Side-chain changes in a minibinder against adenylate kinase

The target was a eukaryotic adenylate kinase: MTPLKTAALPIIFVVGGPGSGKGTQCAKIVQNYKLTHLSSGDLLRADVESGSQRGKQIKEIMANGQLVALETVLDLIKEAMLKALTLGSKGFLIDGFPRDVTQGEKFEAEILPCAHVLFFDVSEDTMTKRLIGRGASSGRVDDNMETIKKRLETFRKQTQPVVEYYRAKKKLAQIKAEGTVDEIYAEVDKVMQKLVK

The starting binder was: QNFFSSGENPEYRFYYEIFSEAVKSILKEAKEKGLTQEEAEKIFDEIVEYYDEDMDEYIFQLEVYFSKKIEEWFESQ

This is the structural model for those sequences.
Amino acid sequence: MTPLKTAALPIIFVVGGPGSGKGTQCAKIVQNYKLTHLSSGDLLRADVESGSQRGKQIKEIMANGQLVALETVLDLIKEAMLKALTLGSKGFLIDGFPRDVTQGEKFEAEILPCAHVLFFDVSEDTMTKRLIGRGASSGRVDDNMETIKKRLETFRKQTQPVVEYYRAKKKLAQIKAEGTVDEIYAEVDKVMQKLVK
Amino acid sequence: QNFFSSGENPEYRFYYEIFSEAVKSILKEAKEKGLTQEEAEKIFDEIVEYYDEDMDEYIFQLEVYFSKKIEEWFESQ
Repeated sequence: MTPLKTAALPIIFVVGGPGSGKGTQCAKIVQNYKLTHLSSGDLLRADVESGSQRGKQIKEIMANGQLVALETVLDLIKEAMLKALTLGSKGFLIDGFPRDVTQGEKFEAEILPCAHVLFFDVSEDTMTKRLIGRGASSGRVDDNMETIKKRLETFRKQTQPVVEYYRAKKKLAQIKAEGTVDEIYAEVDKVMQKLVK
Repeated sequence: QNFFSSGENPEYRFYYEIFSEAVKSILKEAKEKGLTQEEAEKIFDEIVEYYDEDMDEYIFQLEVYFSKKIEEWFESQ
């Protein structure tokens, strides 16, 4: 029995598209609850920057245009969870994961089932408003409506099956990510009180 | 597995296409206007930051790949 299975701390997957504001909301959750926020991108970056033997191998894979193996990403997440457990964590927000059903299934088989999925649902109109103008000063970023729409479609195609999978398991907590940061957090906080109380 | 084993990952492919076009534009400008490597890398970093609002692992992977391509181009000049 792994230490993570013995502690059985709640694991919450955080799913949200570009412009959903999930990073800001995750920061507020961490501030108000004793949960550890783990991002797959940050964990990869940290391992590469550490200069470890694995980090050097990961960097070579990426420099050759190859995708890092799911098993490697899961190992990084599991290691970070074990470290946080020894430091007194009361649970985990896993951000940027899963990106498809296969990833979710492998995580749960190898580590623990998630308790909940927090889904930040954002309309195309809101996404567009939040993203318009961010790249205008560069002149090299195509930040028009077509690019924004394609970015949303790419996210939806990969993520919608994940949302449907966890909704069928009655683990989905859907947040309407419209309005101000504070308005969205008021809804998030109500949900979090139910999930971790 | 091929050079891009991510053919089944539409999100990775989407960012690959975005960054590929951005780097082509940056290197064209570097050749035409004499940008230094540092200037080209800064422009690319700003573009990556624009897209990487949620600490996306695919964006980081592509950042590493294309940063190497920029470096290699300047070494070949």

All structures and binding effects described here were computed rather than measured, and remain predictions.

The first round used the starting binder as the template, or running best, and changed phenylalanine 3 to leucine, glutamate 11 to aspartate and glutamate 57 to histidine. These had touched, respectively, target Gly65, Arg99, and Ser40 with Leu44. Predicted binding was essentially unchanged, so the template stayed. Binder Asp11 lacked the salt bridge to target Arg99, but Leu3 reached target Leu67 and His57 met target Ser40 and Val73, perhaps compensating.

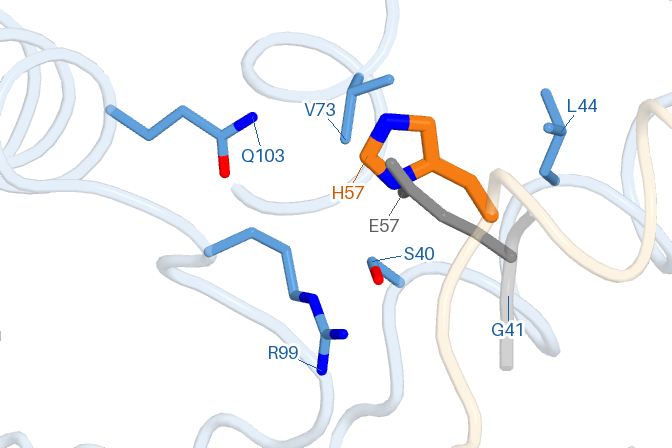
Glutamate 57 to histidine, with the old side chain gray, the new one orange, and target residues including Ser40, Leu44 and Val73 blue. In every panel, a dashed line is a polar contact in that particular model; the discussion ignores those that don't recur across predictions.

Round two changed glutamate 57 to glutamine, phenylalanine 60 to leucine and tyrosine 65 to serine. The glutamate had hydrogen-bonded to target Ser40, the phenylalanine had covered target Leu44, Arg45, Val48 and Met62, and the tyrosine target Asn64 and Gly65. The predicted effect was strongly negative. Contact with Ser40, Val48 and Asn64 disappeared, suggesting a looser fit along the binder's third helix, though no single change could be blamed.

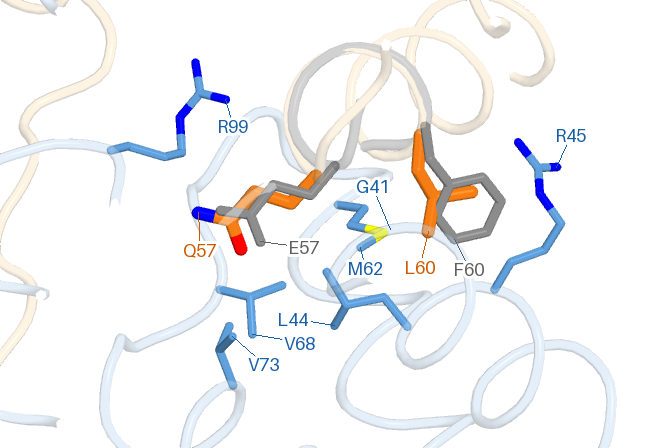
Glutamate 57 to glutamine and phenylalanine 60 to leucine, near target Leu44, Arg45 and Met62.

Round three changed asparagine 9 to histidine, methionine 55 to glycine and tyrosine 65 to glycine. The asparagine had grazed target Leu67, the methionine had touched target Asp42, and the tyrosine target Asn64 and Gly65. The set was predicted to be harmless. The binder shifted, its His9 meeting Leu67 and its Gly55 backbone hydrogen-bonding to target Ser39 and Gly41. The tyrosine ring appeared dispensable in this setting.

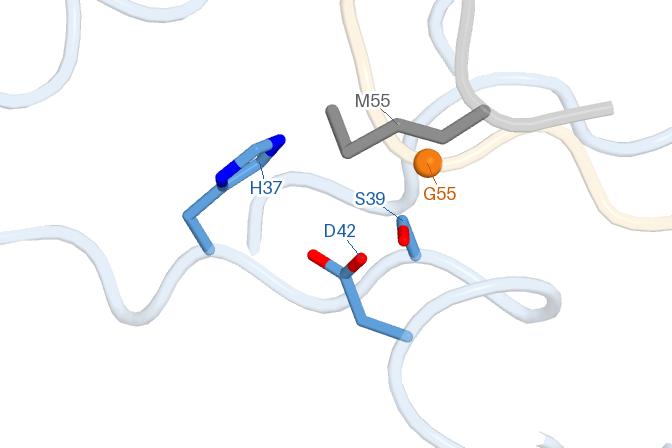
Methionine 55 to glycine, near target Ser39 and Asp42.

Round four changed glutamate 11 to glutamine, aspartate 52 to serine and valine 64 to alanine. The acids had paired with target Arg99 and Arg45, while the valine lay against target Met62 and Ala63. Predicted binding was reduced. Binder Gln11 found target Phe155, but the salt bridges vanished and Ala64 kept only Met62. Lost charge pairing, thinner nonpolar contact or both may have been responsible.

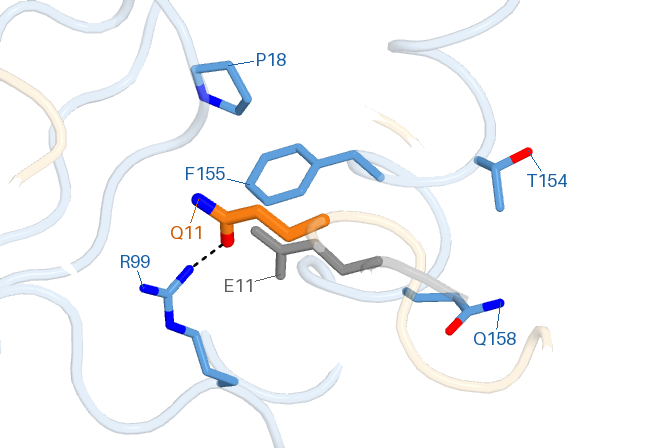
Glutamate 11 to glutamine, near target Arg99 and Phe155.

Round five changed glutamate 29 to glutamine and phenylalanine 60 to glutamate. The former had paired with target Arg140, and the latter had covered the patch around target Leu44. This was predicted to be very harmful. Binder Glu60 bridged to target Arg45, but the binder moved and its Gln29, Ile43 and Ile47 lost Arg140. That loss, or the cost of placing a charge against nonpolar surface, probably outweighed the new bridge.

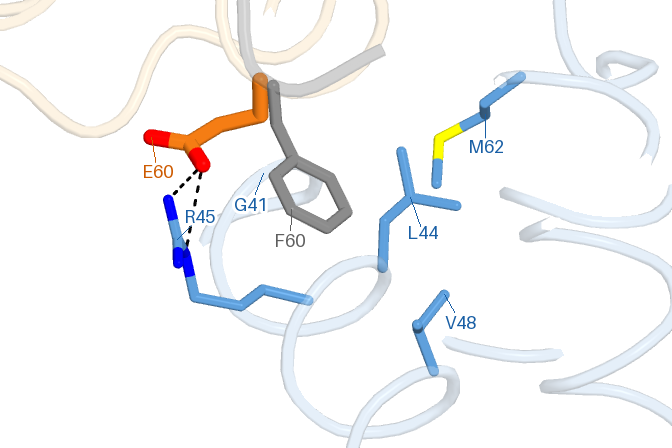
Phenylalanine 60 to glutamate, near target Leu44, Arg45, Val48 and Met62.

Round six changed tyrosine 50 to glutamine and glutamate 53 to tryptophan. Both had contacted target Arg134, and they had hydrogen-bonded to target Asp143 and Gly19, respectively. The predicted effect was neutral. Binder Gln50 bonded to the backbone of target Ala136, and Trp53 lay against target Pro18, Leu131, Arg134 and Arg151. The broad ring may have made up for the lost polar interactions.

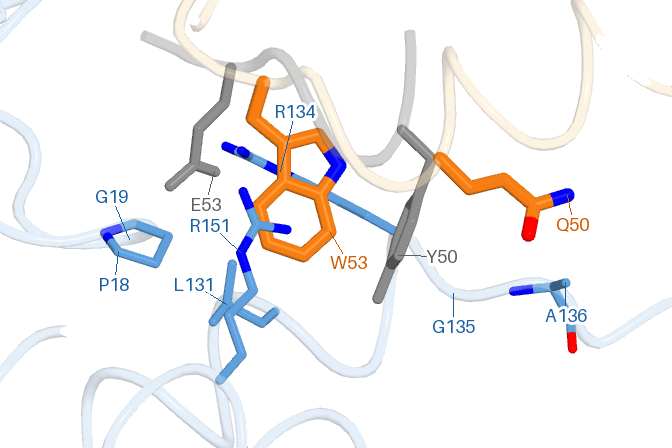
Tyrosine 50 to glutamine and glutamate 53 to tryptophan, near target Pro18, Arg134 and Ala136.

Round seven changed tyrosine 51 to valine and lysine 68 to leucine. The tyrosine had rested on target Val141 and Arg151, and the lysine on target Ala63. Predicted binding held steady. Binder Val51 retained a backbone hydrogen bond to Arg151 and Leu68 still met Ala63, so neither the ring nor the charge seemed essential.

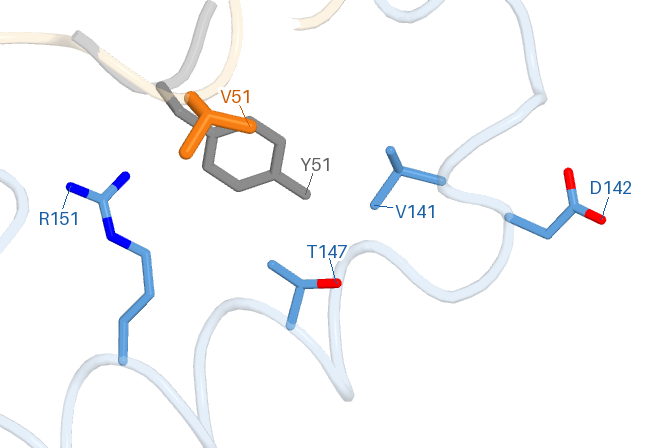
Tyrosine 51 to valine, near target Val141 and Arg151.

Round eight changed phenylalanine 3 to asparagine and glutamate 11 to tyrosine, replacing partners of target Gly65 and Arg99. The pair was predicted to be harmless. The binder repositioned, with its Asn3 disengaged and its Tyr11 against target Arg99, Phe155 and Thr159. Aromatic contact may have stood in for the salt bridge.

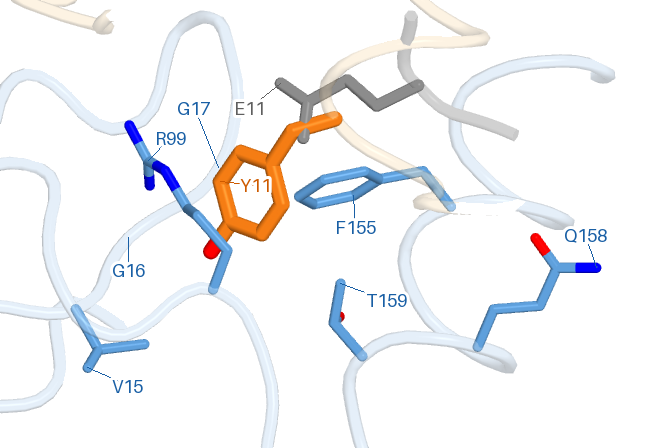
Glutamate 11 to tyrosine, near target Arg99, Phe155 and Thr159.

Round nine, still on the starting template, changed tyrosine 12 to glutamine and glutamate 57 to tyrosine. The old tyrosine had touched target Gly65 and Leu67, and the glutamate target Ser40 and Leu44. The predicted effect was positive, and this variant became the template. Binder Tyr57 kept both neighbors, reached target Val73 and hydrogen-bonded to target Gln103, whereas Gln12 only brushed Leu67. A ring with a polar tip likely suited this partly nonpolar site, although it was not tested alone.

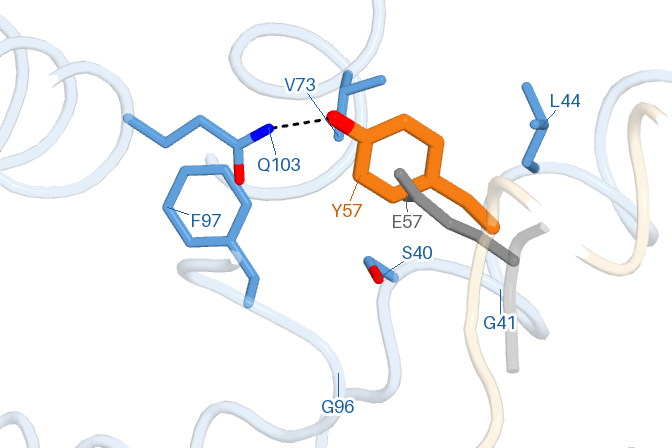
Glutamate 57 to tyrosine, near target Ser40, Leu44, Val73 and Gln103.

Round ten changed proline 10 to leucine, phenylalanine 14 to alanine and isoleucine 18 to threonine. The proline had met target Lys157 and the phenylalanine target Lys150, Arg151 and Thr154, while the isoleucine skimmed target Thr147. Predicted binding was about the same. Binder Ala14 made little contact, but Leu10 added target Gln158 and binder Glu17 paired with Lys150, possibly balancing the loss.

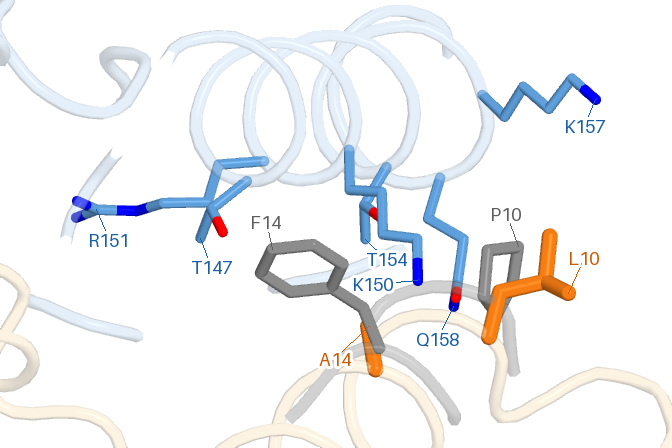
Proline 10 to leucine and phenylalanine 14 to alanine, near target Lys150, Thr154 and Gln158.

Round eleven changed phenylalanine 3 to tyrosine and glutamine 12 to methionine. The phenylalanine had lain along the target loop from Gly65 to Leu67, which the glutamine scarcely reached. Predicted binding was improved, and both changes entered the template. Binder Tyr3 preserved a backbone hydrogen bond to Gly65, Met12 settled against Leu67, and Gln1 bonded to target Gln66. Better nonpolar cover of Leu67 was a plausible cause, though the changes were not separated.

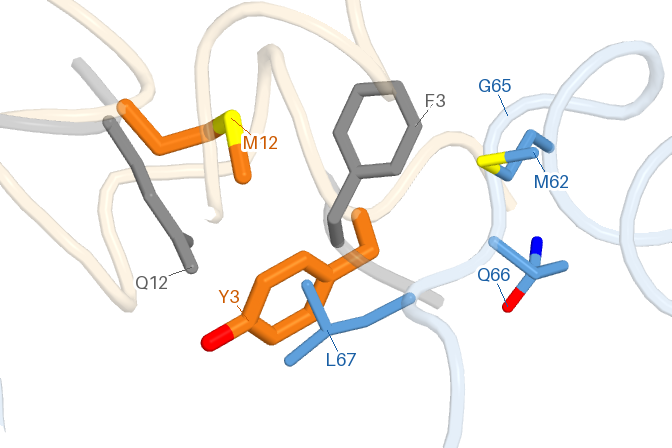
Phenylalanine 3 to tyrosine and glutamine 12 to methionine, near target Gly65, Gln66 and Leu67.

Round twelve changed tyrosine 15 to aspartate and aspartate 52 to tryptophan. The tyrosine had only grazed target Pro18 and Arg151, and the aspartate target Arg45. The predicted effect was negligible. Binder Trp52 spread over target Gly41, Asp42 and Arg45, while Asp15 had no lasting partner. Any gain may have been offset as binder Tyr57 left target Leu44 and binder Asp56 approached the like-charged target Asp95.

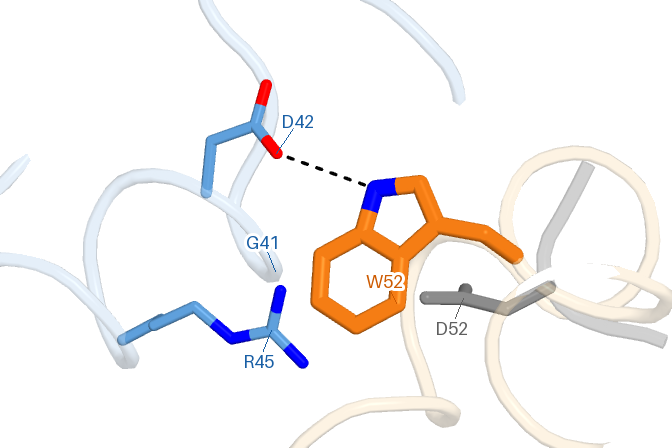
Aspartate 52 to tryptophan, near target Gly41, Asp42 and Arg45.

Round thirteen changed phenylalanine 4 to glutamine, phenylalanine 14 to glutamate and glutamine 61 to phenylalanine. These had touched, in order, the target's Gly65 loop, its Lys150 helix, and its Met62 and Val68. The combination was predicted to be harmful. Binder Glu14 kept its neighbors, but Gln4 released the loop, and Phe61 traded a hydrogen bond to the Val68 backbone for wider nonpolar contact. Uncovering the loop or crowding position 61 could explain the decline.

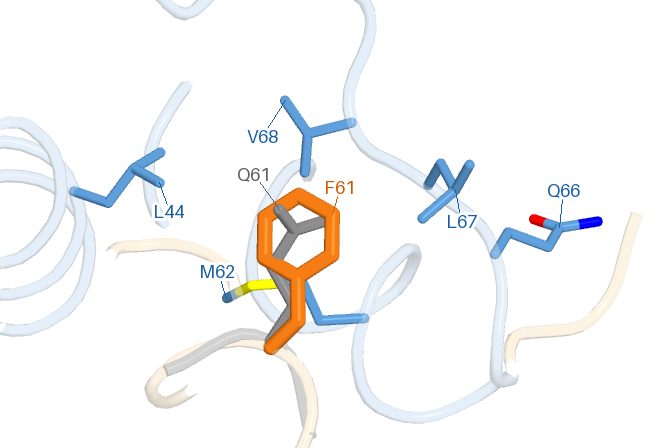
Glutamine 61 to phenylalanine, near target Leu44, Met62, Leu67 and Val68.

Round fourteen changed glutamate 53 to glutamine and valine 64 to leucine. The glutamate had bonded to target Gly19 and Arg134, and the valine had touched target Met62 and Ala63. Predicted binding was greatly reduced. The binder shifted, its Gln53 nearly detached, and its Leu64 added target Lys59. Since tryptophan had been tolerated at position 53, lost charge alone seemed a weaker explanation than unreplaced contact there or extra bulk at 64.

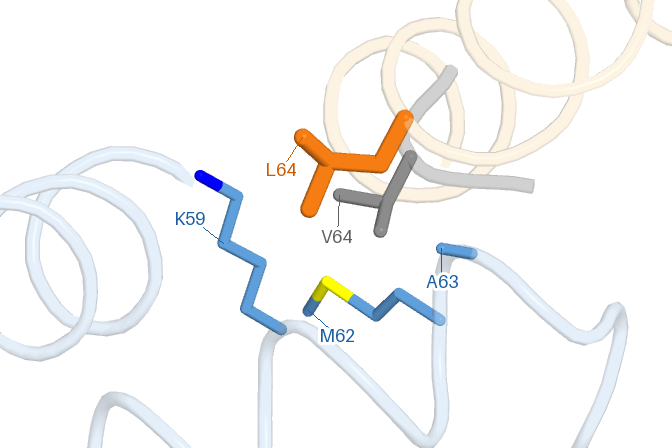
Valine 64 to leucine, near target Lys59, Met62 and Ala63.

Round fifteen changed phenylalanine 14 to aspartate and tyrosine 15 to glutamate. The phenylalanine had covered target Lys150, Arg151 and Thr154, while the tyrosine made only glancing contact. The changes were predicted to be harmless. Binder Glu15 stayed free, but Asp14 formed a salt bridge with Lys150 and a hydrogen bond with Thr154. This basic, polar surface apparently accepted an acid as readily as a ring.

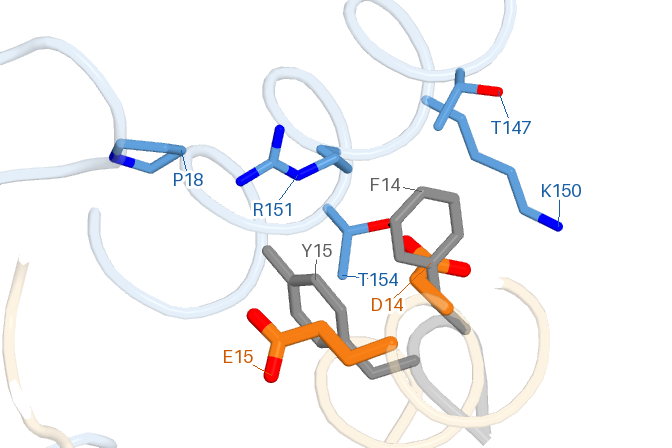
Phenylalanine 14 to aspartate and tyrosine 15 to glutamate, near target Lys150, Arg151 and Thr154.

Round sixteen changed isoleucine 47 to valine, phenylalanine 60 to valine and glutamine 61 to alanine. These had touched, respectively, target Arg140 and Val141, the target's Leu44 patch, and target Met62 and Val68. The set was predicted to be helpful and joined the template. Binder Val47 kept Arg140, Val60 met target Gly41, Leu44 and Arg45, and Ala61 kept Met62. Smaller side chains may have let the third helix seat better, since binder Tyr57 now reached target Val68 and binder Val64 reached target Lys59.

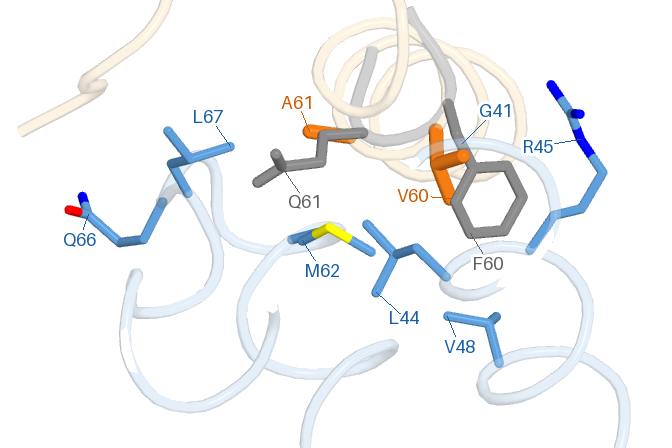
Phenylalanine 60 to valine and glutamine 61 to alanine, near target Gly41, Leu44, Arg45 and Met62.

This variant, carrying the changes of rounds nine, eleven and sixteen, was the best overall, with a confidently modelled interface and predicted binding far better than at the start: QNYFSSGENPEMRFYYEIFSEAVKSILKEAKEKGLTQEEAEKIFDEVVEYYDEDMDYYIVALEVYFSKKIEEWFESQ

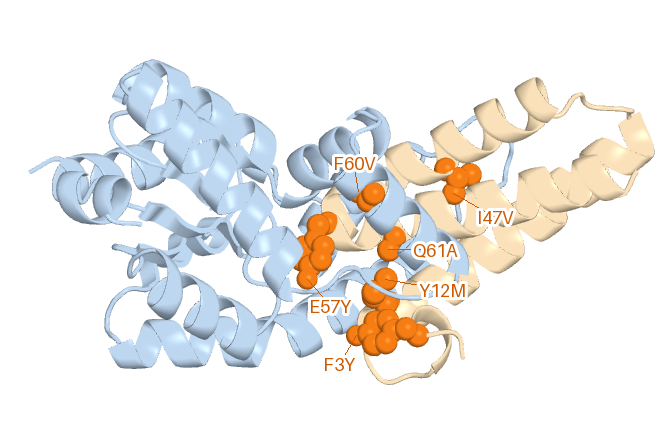
The final complex, with the target pale blue, the binder pale orange and side chains that differ from the start as orange spheres.

Overall, the predictions favored tyrosine at binder position 57, its ring against target Leu44, Val68 and Val73 and its polar tip toward target Gln103. They favored compact nonpolar residues at binder positions 60, 61 and 64, facing target Leu44 and Met62, and aromatics at 3 and 4 with methionine at 12 around target Leu67. Binder acids at 11, 29, 54 and 56 complemented target Arg99, Arg140 and Arg151, while binder positions 14, 50 and 51 tolerated quite different side chains. Because changes always came in groups, the warnings are tentative. The predictions disfavored a charge at binder position 60, a large ring at 61, departing from valine at 64, and glutamine substitutions that gave up contacts at 4, 29, 53 or 57.